# A nanobody against an arginine-lined helix of an ATP-cone protein

An exposed isoleucine sat in the middle of this site, a hydrophobic spot on a helix lined with arginines. It belonged to our target, an ATP-cone domain-containing protein from Candidatus Woesebacteria, possibly represented here by just one domain.

Here is the target: MSGVLQIQKKDGSSQDYDRRKLLTSLIRAQATPEQAMRVATDIETWLVSQNIQVVKSDDIKARIMEDLNKINPDAAHAYEVYKKAVAEAQK

And here is the starting nanobody: QVQLVETGGGLVQPGGSLRLSCTASGFTESMFLMTWYRQAPGKQRELVAVILFEDGYTNYTDSVRGRFTISRDNTKNMVYLQMNSLKPEDTAVYYCNVGDKYSWGQGTQVTVSS

Modelled complex:
């Protein structure tokens, strides 16, 4: 990727994509370390395939959920709950 | 420019213990996590343990769960891997990593042999 990929949130703000933040979120959702690495790799491959510099937060979340549900549905649920809790705390 | 140095490897008999250390330097911001990987000859590098820095949450690959313990010294930017009940299949070069794809040290060799 050229430059740092940006994640655009619903409120219009942006943040840099950071593999370490993604891995932290997956591990907190109780994905195994192997599952977290696999999801992170798949997400990064998907991002490259989109050939974009900005990705919407909802789109990356949807891909994370798709990947997690295939390999660890409980982690997918926990990830969604965690992300909803983070979003609610920031209102 | 994170630099990682692994130490503590060696030759040990089955059932023995070793404690690996990882020193991270060259970073100026908070790290989010530290991981330990291992790579046996002719095999791909595999993740064995992770610690999250915010609250100390840890997780392990199934083959080492209950035998290995990852821990952190907050005052020294050091992370450890205590390896107990070692088996021949634990033989590998062990690496620590900060969760990126690019920052690797030289690794430390662990050999478990009778």
């Amino acid at each position: 990727m050229s430059g740092v990929l940006q994640i655009q949130k619903k409120d219009g703000s942006s943040q840099d994509y950071d593999r370490r933040k993604l891995l932290t979120s997956l591990i907190r959702a109780q994905a195994t370390p192997e599952q977290a690495m696999r999801v992170a790799t798949d997400i990064e491959t998907w991002l490259v395939s989109q050939n974009i510099q900005v990705v919407k937060s909802d789109d990356i979340k949807a891909r994370i959920m798709e990947d997690l549900n295939k390999i660890n549905p409980d982690a997918a649920h926990a990830y969604e709950v965690y992300k909803k809790a983070v979003a609610e705390a920031q209102k | 420019q994170v630099q990682l140095v692994e130490t503590g490897g060696g030759l040990v008999q089955p059932g023995g213990s070793l404690r690996l250390s990882c020193t991270a330097s060259g970073f100026t911001e908070s790290m989010f996590l530290m991981t330990w990987y291992r790579q046996a000859p002719g095999k791909q590098r595999e993740l064995v343990a992770v610690i999250l820095f915010e609250d100390g949450y840890t997780n392990y690959t199934d083959s080492v769960r209950g035998r290995f313990t990852i821990s952190r010294d907050n005052t020294k930017n050091m992370v450890y891997l205590q390896m107990n009940s070692l088996k021949p299949e634990d033989t590998a070069v062990y690496y620590c990593n900060v969760g990126d794809k690019y920052s690797w040290g030289q690794g430390t060799q662990v050999t478990v042999s009778s």

Every structure and binding effect that follows was computed, and none was measured. Each round edited the template, meaning the best nanobody so far. Residues are numbered sequentially along each chain, not by an antibody scheme.

## The loops along the helix

Round 1 tried Met31→Asp/Glu54→Asp. In CDR1, Met31 had no lasting target contact, while Glu54 in CDR2 formed a salt bridge with the target's Arg28. Predicted affinity was essentially unchanged, and the template stayed. Asp31 found no steady partner either, and Asp54 kept the bridge, so a shorter acid apparently reached well enough.

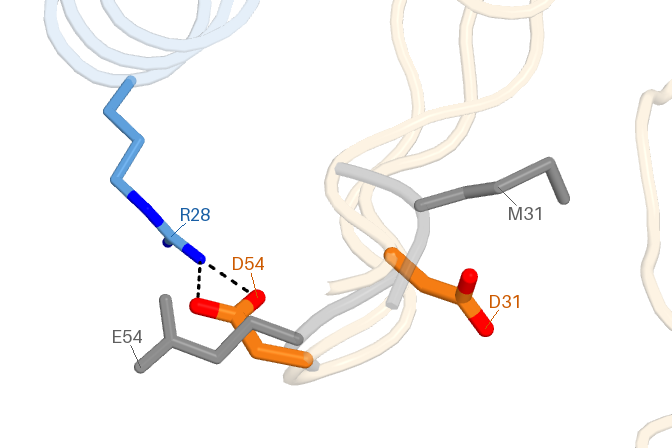
Met31→Asp/Glu54→Asp with target Arg28, showing old side chains in gray, new ones in orange and target residues in blue. Throughout, dashed lines are the polar contacts of just the one model drawn; the discussion ignores those that don't recur across predictions.

Round 2 made Val50→Ile in CDR2, where the valine rested against that central isoleucine, the target's Ile27. Computed binding went down. The variant could not be placed reliably, but a snug hydrophobic contact may have had no room for extra bulk.

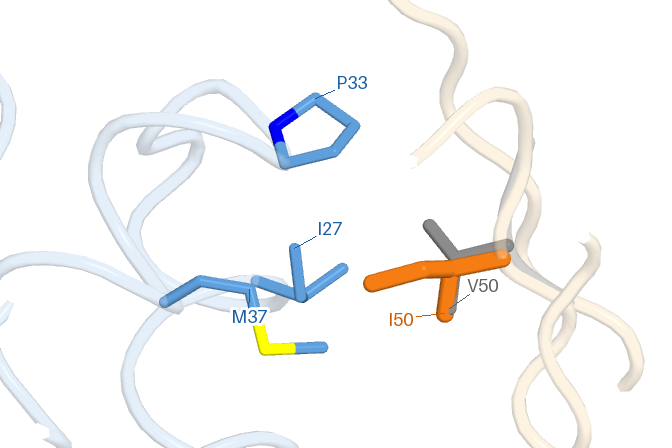
Val50→Ile beside target Ile27, Pro33 and Met37.

Round 3 combined Leu33→His/Lys101→Pro. Leu33 in CDR1 lay against target Arg20, and Lys101 in CDR3 leaned on target Arg19 while pairing with target Glu44. Predicted affinity fell sharply, leaving no trustworthy structure. A polar ring may have replaced leucine poorly, or proline may have distorted CDR3.

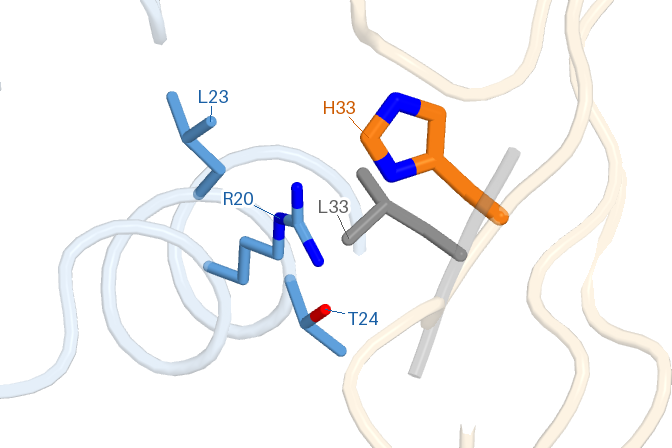
Leu33→His with target Arg20, Leu23 and Thr24.

Round 4 took us back to CDR2 with Tyr57→Trp/Asn59→Val. The tyrosine touched the target's Ile27, and the asparagine its Pro33. The pair was predicted to destabilize the complex severely. With no dependable binding geometry, we could only suspect that the larger ring or the branched valine fitted badly.

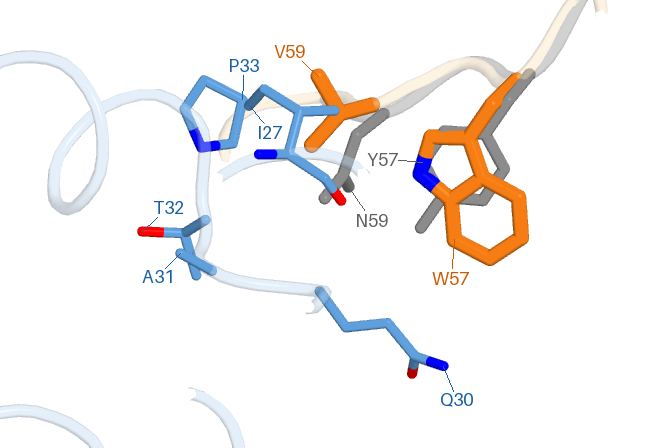
Tyr57→Trp/Asn59→Val, laid onto the template's pose, near target Ile27, Gln30 and Pro33.

In round 5, the edits were Tyr57→Arg/Gly99→Asn. Tyr57 covered target Ile27, and Gly99 in CDR3 made a backbone hydrogen bond to target Arg19. Predicted binding was far weaker, and the arrangement uncertain. Arginine may have been unwelcome beside a positive helix, and asparagine may have crowded the glycine's space.

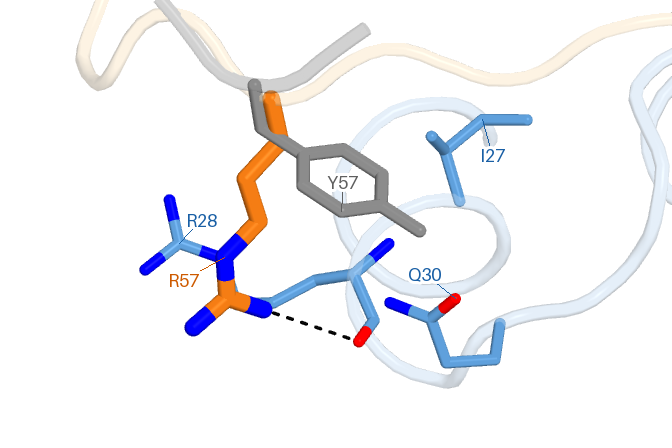
Tyr57→Arg beside target Ile27, Arg28 and Gln30.

Round 6 paired Leu33→Met/Asp55→Leu, changing the leucine against target Arg20 and a CDR2 aspartate salt-bridged to target Arg28. Computed binding went down steeply. No new contacts could be assigned, but leucine cannot form a salt bridge, and the more flexible methionine may have added to the cost.

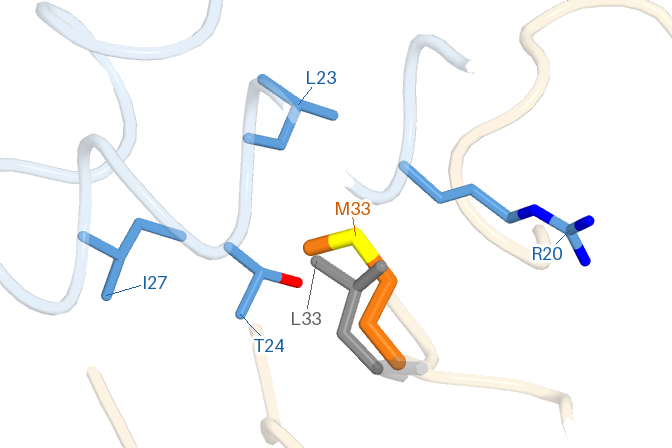
Leu33→Met among target Arg20, Leu23, Thr24 and Ile27.

Round 7 tried Phe32→Ile/Glu54→Asp. Phe32 in CDR1 lay across the target's Arg20 and Lys21, while Glu54 paired with its Arg28. Predicted affinity rose, and both edits entered the template. The new residues kept the same partners, so the contacts did not explain the gain. Round 1, where Asp54 also appeared, hinted that isoleucine's fit mattered, but neither edit was tested alone.

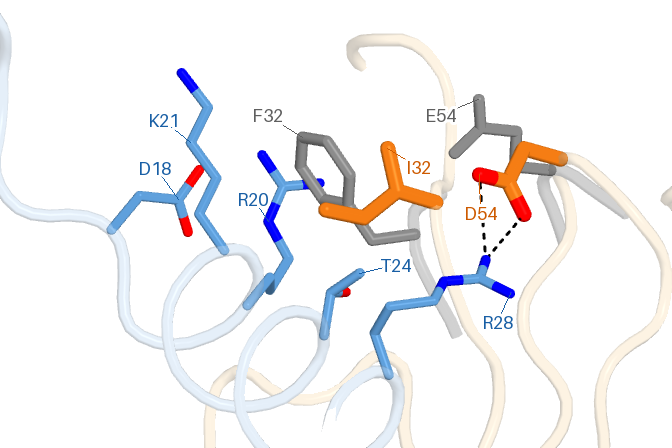
Phe32→Ile/Glu54→Asp with target Asp18, Arg20, Lys21, Thr24 and Arg28.

## CDR3 and its neighbors around the target's Arg19 and Arg20

Round 8 brought Leu52→Pro/Gly99→Leu. Leu52 in CDR2 nestled against target Thr24, Ile27 and Arg28, while Gly99 now only grazed target Arg19, Arg20 and Leu23. The edits were predicted to diminish binding greatly, and no clear orientation emerged. Proline probably gave up hydrophobic coverage, and leucine may have been too large for position 99.

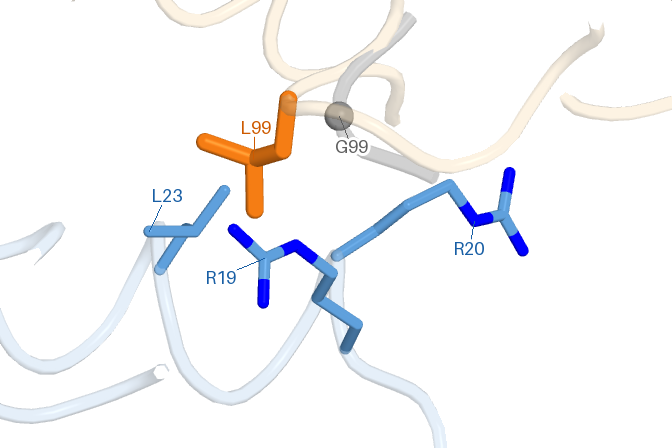
Gly99→Leu, overlaid on the template's pose, with target Arg19, Arg20 and Leu23.

Round 9 made a single edit, Lys101→Ser. This lysine had mixed surroundings: it formed a salt bridge with target Glu44 but pressed against the like-charged target Arg19. Predicted affinity fell a long way, with no reliable placement. In this template, the bridge and packing seemingly outweighed the repulsion.

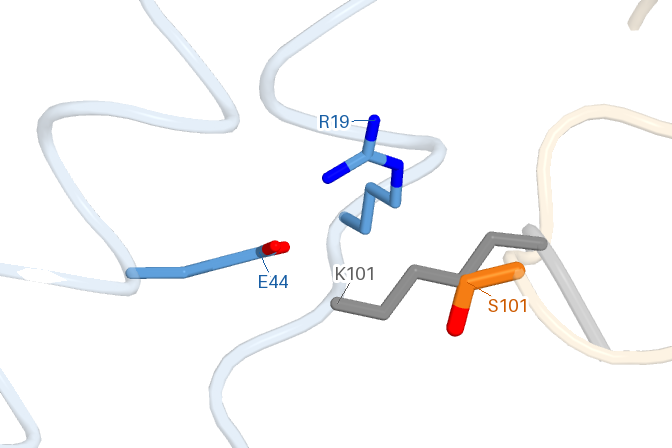
Lys101→Ser with target Arg19 and Glu44.

Round 10 tested Asn59→Ser/Asp100→Pro. By now Asn59 hydrogen-bonded to the backbone of target Ala31 as well as touching target Pro33, and Asp100 in CDR3 brushed target Arg19 and Arg20. Predicted binding was much weaker, and the contacts were unresolved. Serine may have been too short for that hydrogen bond, or proline too restrictive for the loop.

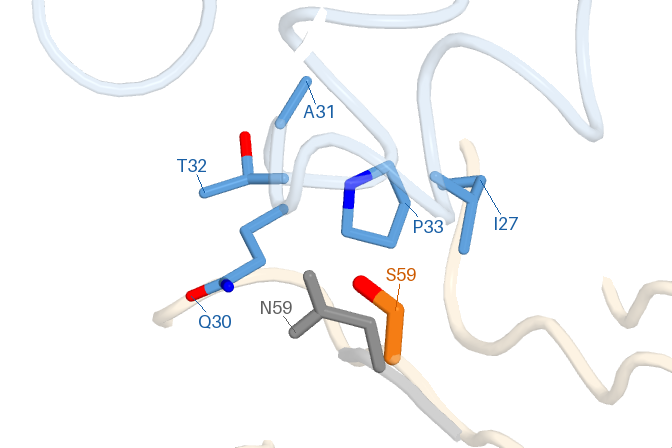
Asn59→Ser, placed on the template's pose, near target Ala31, Thr32 and Pro33.

Round 11 changed adjacent CDR1 residues, Ile32→Pro/Leu33→Asp. Both rested on target Arg20, and Ile32 also reached target Lys21. Computed binding went far down, without a credible complex to inspect. An acid near arginine sounds attractive, but any attraction was probably outweighed by lost nonpolar contact or an altered backbone.

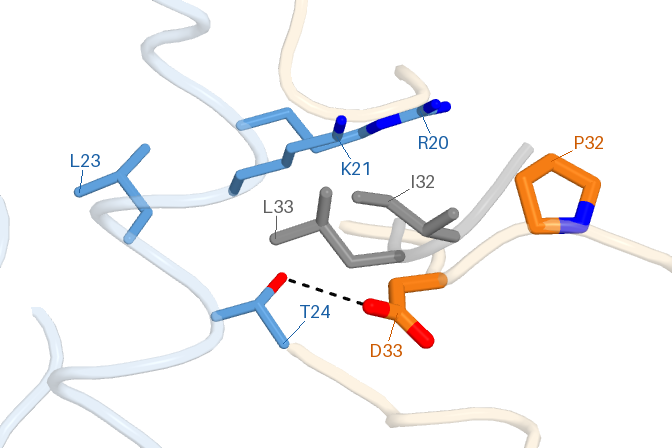
Ile32→Pro/Leu33→Asp facing target Arg20, Lys21, Leu23 and Thr24.

In round 12, Ile32→Val shortened the side chain lying on target Arg20 and Lys21. This was predicted to destabilize the complex strongly. No convincing structure showed why so small an edit cost so much, though valine may have fallen short of those residues' hydrocarbon stems.

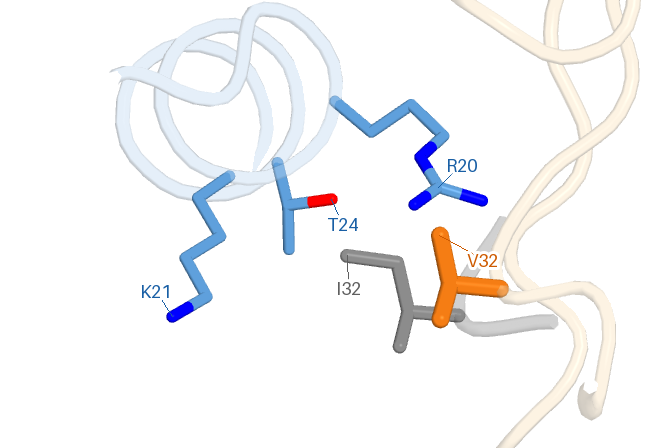
Ile32→Val beside target Arg20, Lys21 and Thr24.

Round 13 combined Met31→Asp/Lys101→Ser. Met31 skimmed target Arg20, and Lys101 still lay against target Arg19 while bridging to target Glu44. The pair was predicted to boost binding and was carried forward.

Ser101 lightly touched the target's Arg19 and Arg20, and Asp31 had no steady partner. Meanwhile, CDR1 repacked: Ile32 left target Arg20 and Lys21 for Thr24, and Leu33 left target Arg20 for Leu23 and Ile27. Recall that serine alone had fared badly on this same template, so Asp31 made the difference, although round 1 had shown no gain with it. Perhaps adding an acid while removing a lysine let the loops settle differently on the positive helix.

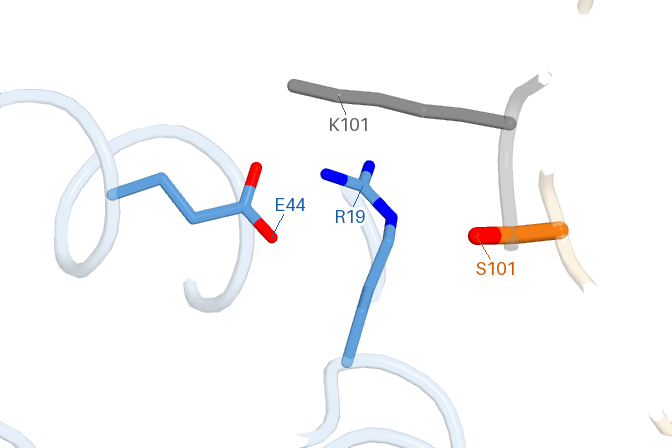
Lys101→Ser near target Arg19 and Glu44.

Round 14 tried Leu33→Gln/Asp100→Thr. Leu33 now sat on target Leu23 and Ile27, and Asp100 just reached target Arg20. Predicted affinity fell heavily, and the binding mode was unclear. A polar amide probably suited that hydrophobic patch poorly, and losing a negative charge may also have hurt.

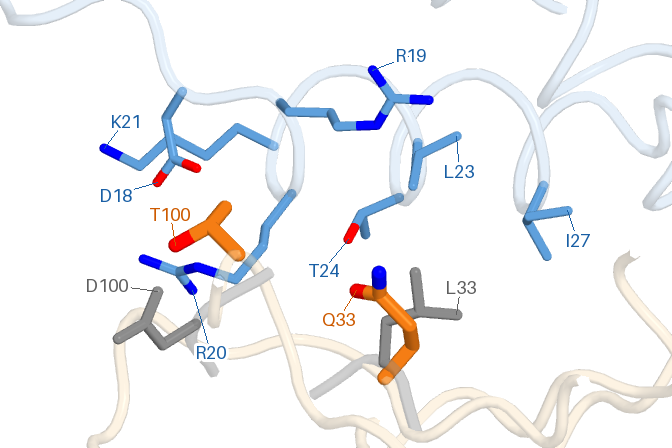
Leu33→Gln/Asp100→Thr, laid onto the template's pose, with target Arg19, Arg20, Leu23 and Ile27.

## CDR2 and CDR1 along the helix face

Round 15 made Phe53→Ala, at a CDR2 residue with no persistent target contact. Computed binding went up, and the edit joined the template. Alanine made no steady contact either. Elsewhere, Leu33 regained target Arg20 and let go of target Ile27, while the nanobody's Asn97 gained a backbone hydrogen bond to that arginine. The effect was presumably indirect, perhaps through how the loops sat.

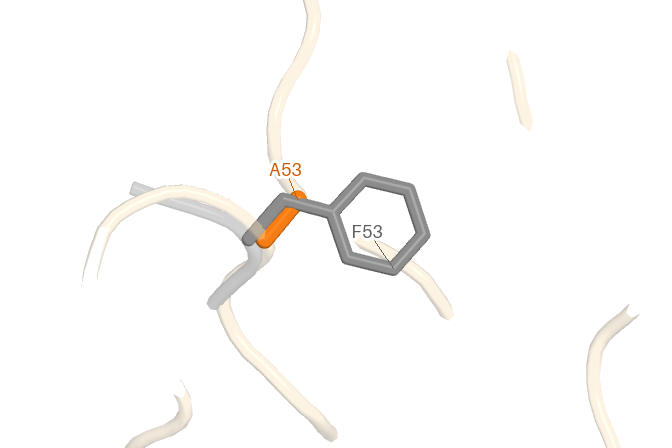
Phe53→Ala, with no target residue near enough to draw.

Round 16 tested Leu33→Glu. The leucine lay against target Arg20 and Leu23 and made a backbone hydrogen bond to the arginine. Predicted binding was far weaker, with no dependable geometry. This single edit suggested that nonpolar packing mattered more here than a complementary charge.

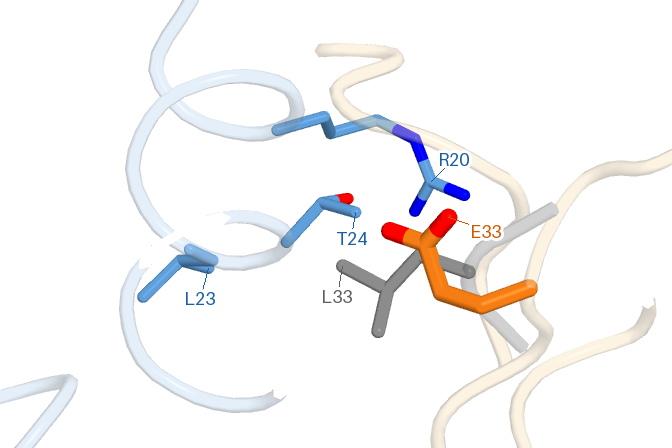
Leu33→Glu, overlaid on the template's pose, with target Arg20, Leu23 and Thr24.

In round 17, Asp54→Ser replaced an acid salt-bridged to target Arg28. The edit was predicted to diminish binding drastically. The new contacts were uncertain, but since glutamate and aspartate had each held the bridge, the missing charge was the likely cause.

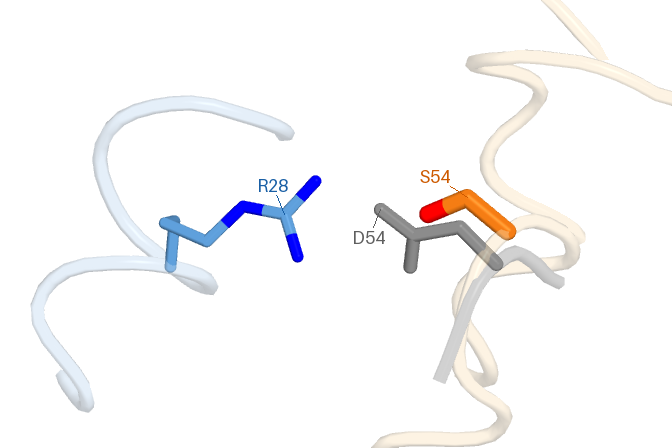
Asp54→Ser, placed on the template's pose, beside target Arg28.

Round 18 paired Tyr57→Thr/Gly99→Thr. Tyr57 spanned target Ile27 and Gln30, and Gly99 grazed target Arg20. Computed binding went down sharply, and no reliable complex emerged. Threonine may have covered too little at 57 and occupied too much at 99, though the effects could not be separated.

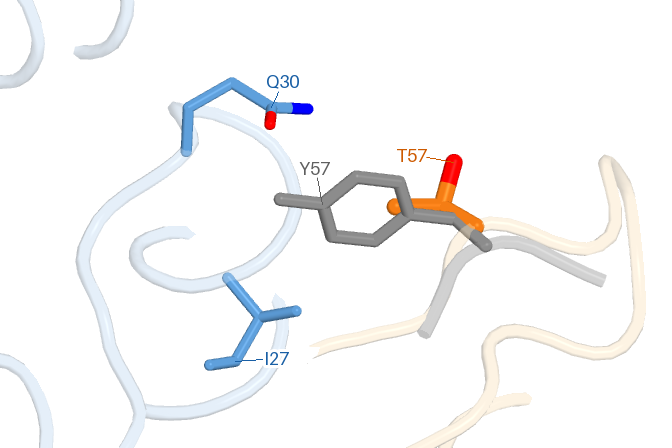
Tyr57→Thr with target Ile27 and Gln30.

## The whole interface

The best design came from round 15 and carried Met31→Asp/Phe32→Ile/Phe53→Ala/Glu54→Asp/Lys101→Ser. Its predicted binding was far stronger than the starting nanobody's, with moderate confidence in the modelled interface.

Here is its sequence: QVQLVETGGGLVQPGGSLRLSCTASGFTESDILMTWYRQAPGKQRELVAVILADDGYTNYTDSVRGRFTISRDNTKNMVYLQMNSLKPEDTAVYYCNVGDSYSWGQGTQVTVSS

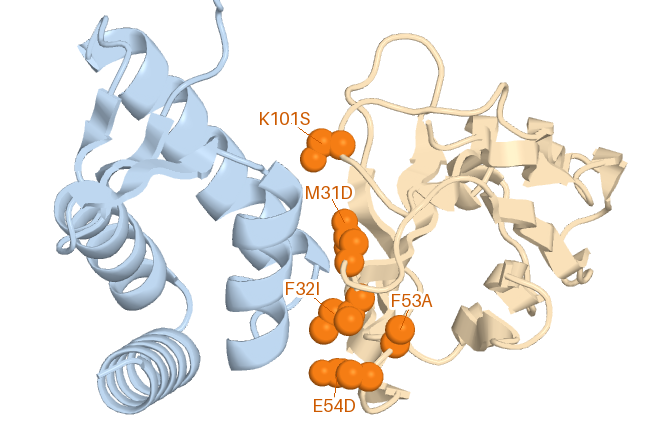
The final complex, with the target pale blue, the nanobody pale orange and side chains that differ from the start as orange spheres.

So what did this target want? The predictions favored a hydrophobic center with polar edges. The nanobody's Ile32, Leu33, Val50, Leu52 and Tyr57 covered the target from Arg20 through Ile27 to Pro33, while framework Tyr37 and Leu47 met target Met37. The amide of Asn59 reached the target backbone at Ala31.

At one edge, the predictions favored acids at nanobody positions 54 and 55, facing target Arg28. At the other, target Arg20 took a salt bridge from Asp31 and hydrogen bonds from Asn97 and Ser101, and that serine also bonded to target Asp18. Serine was favored there only in company with Asp31, and a small residue was preferred to phenylalanine at 53.

The predictions argued against enlarging Val50, shortening Ile32, making Leu33 acidic or neutralizing Asp54. Variants that introduced prolines or replaced Tyr57, Asn59 or Gly99 were also disfavored, but those edits always came with others, so the blame remained uncertain.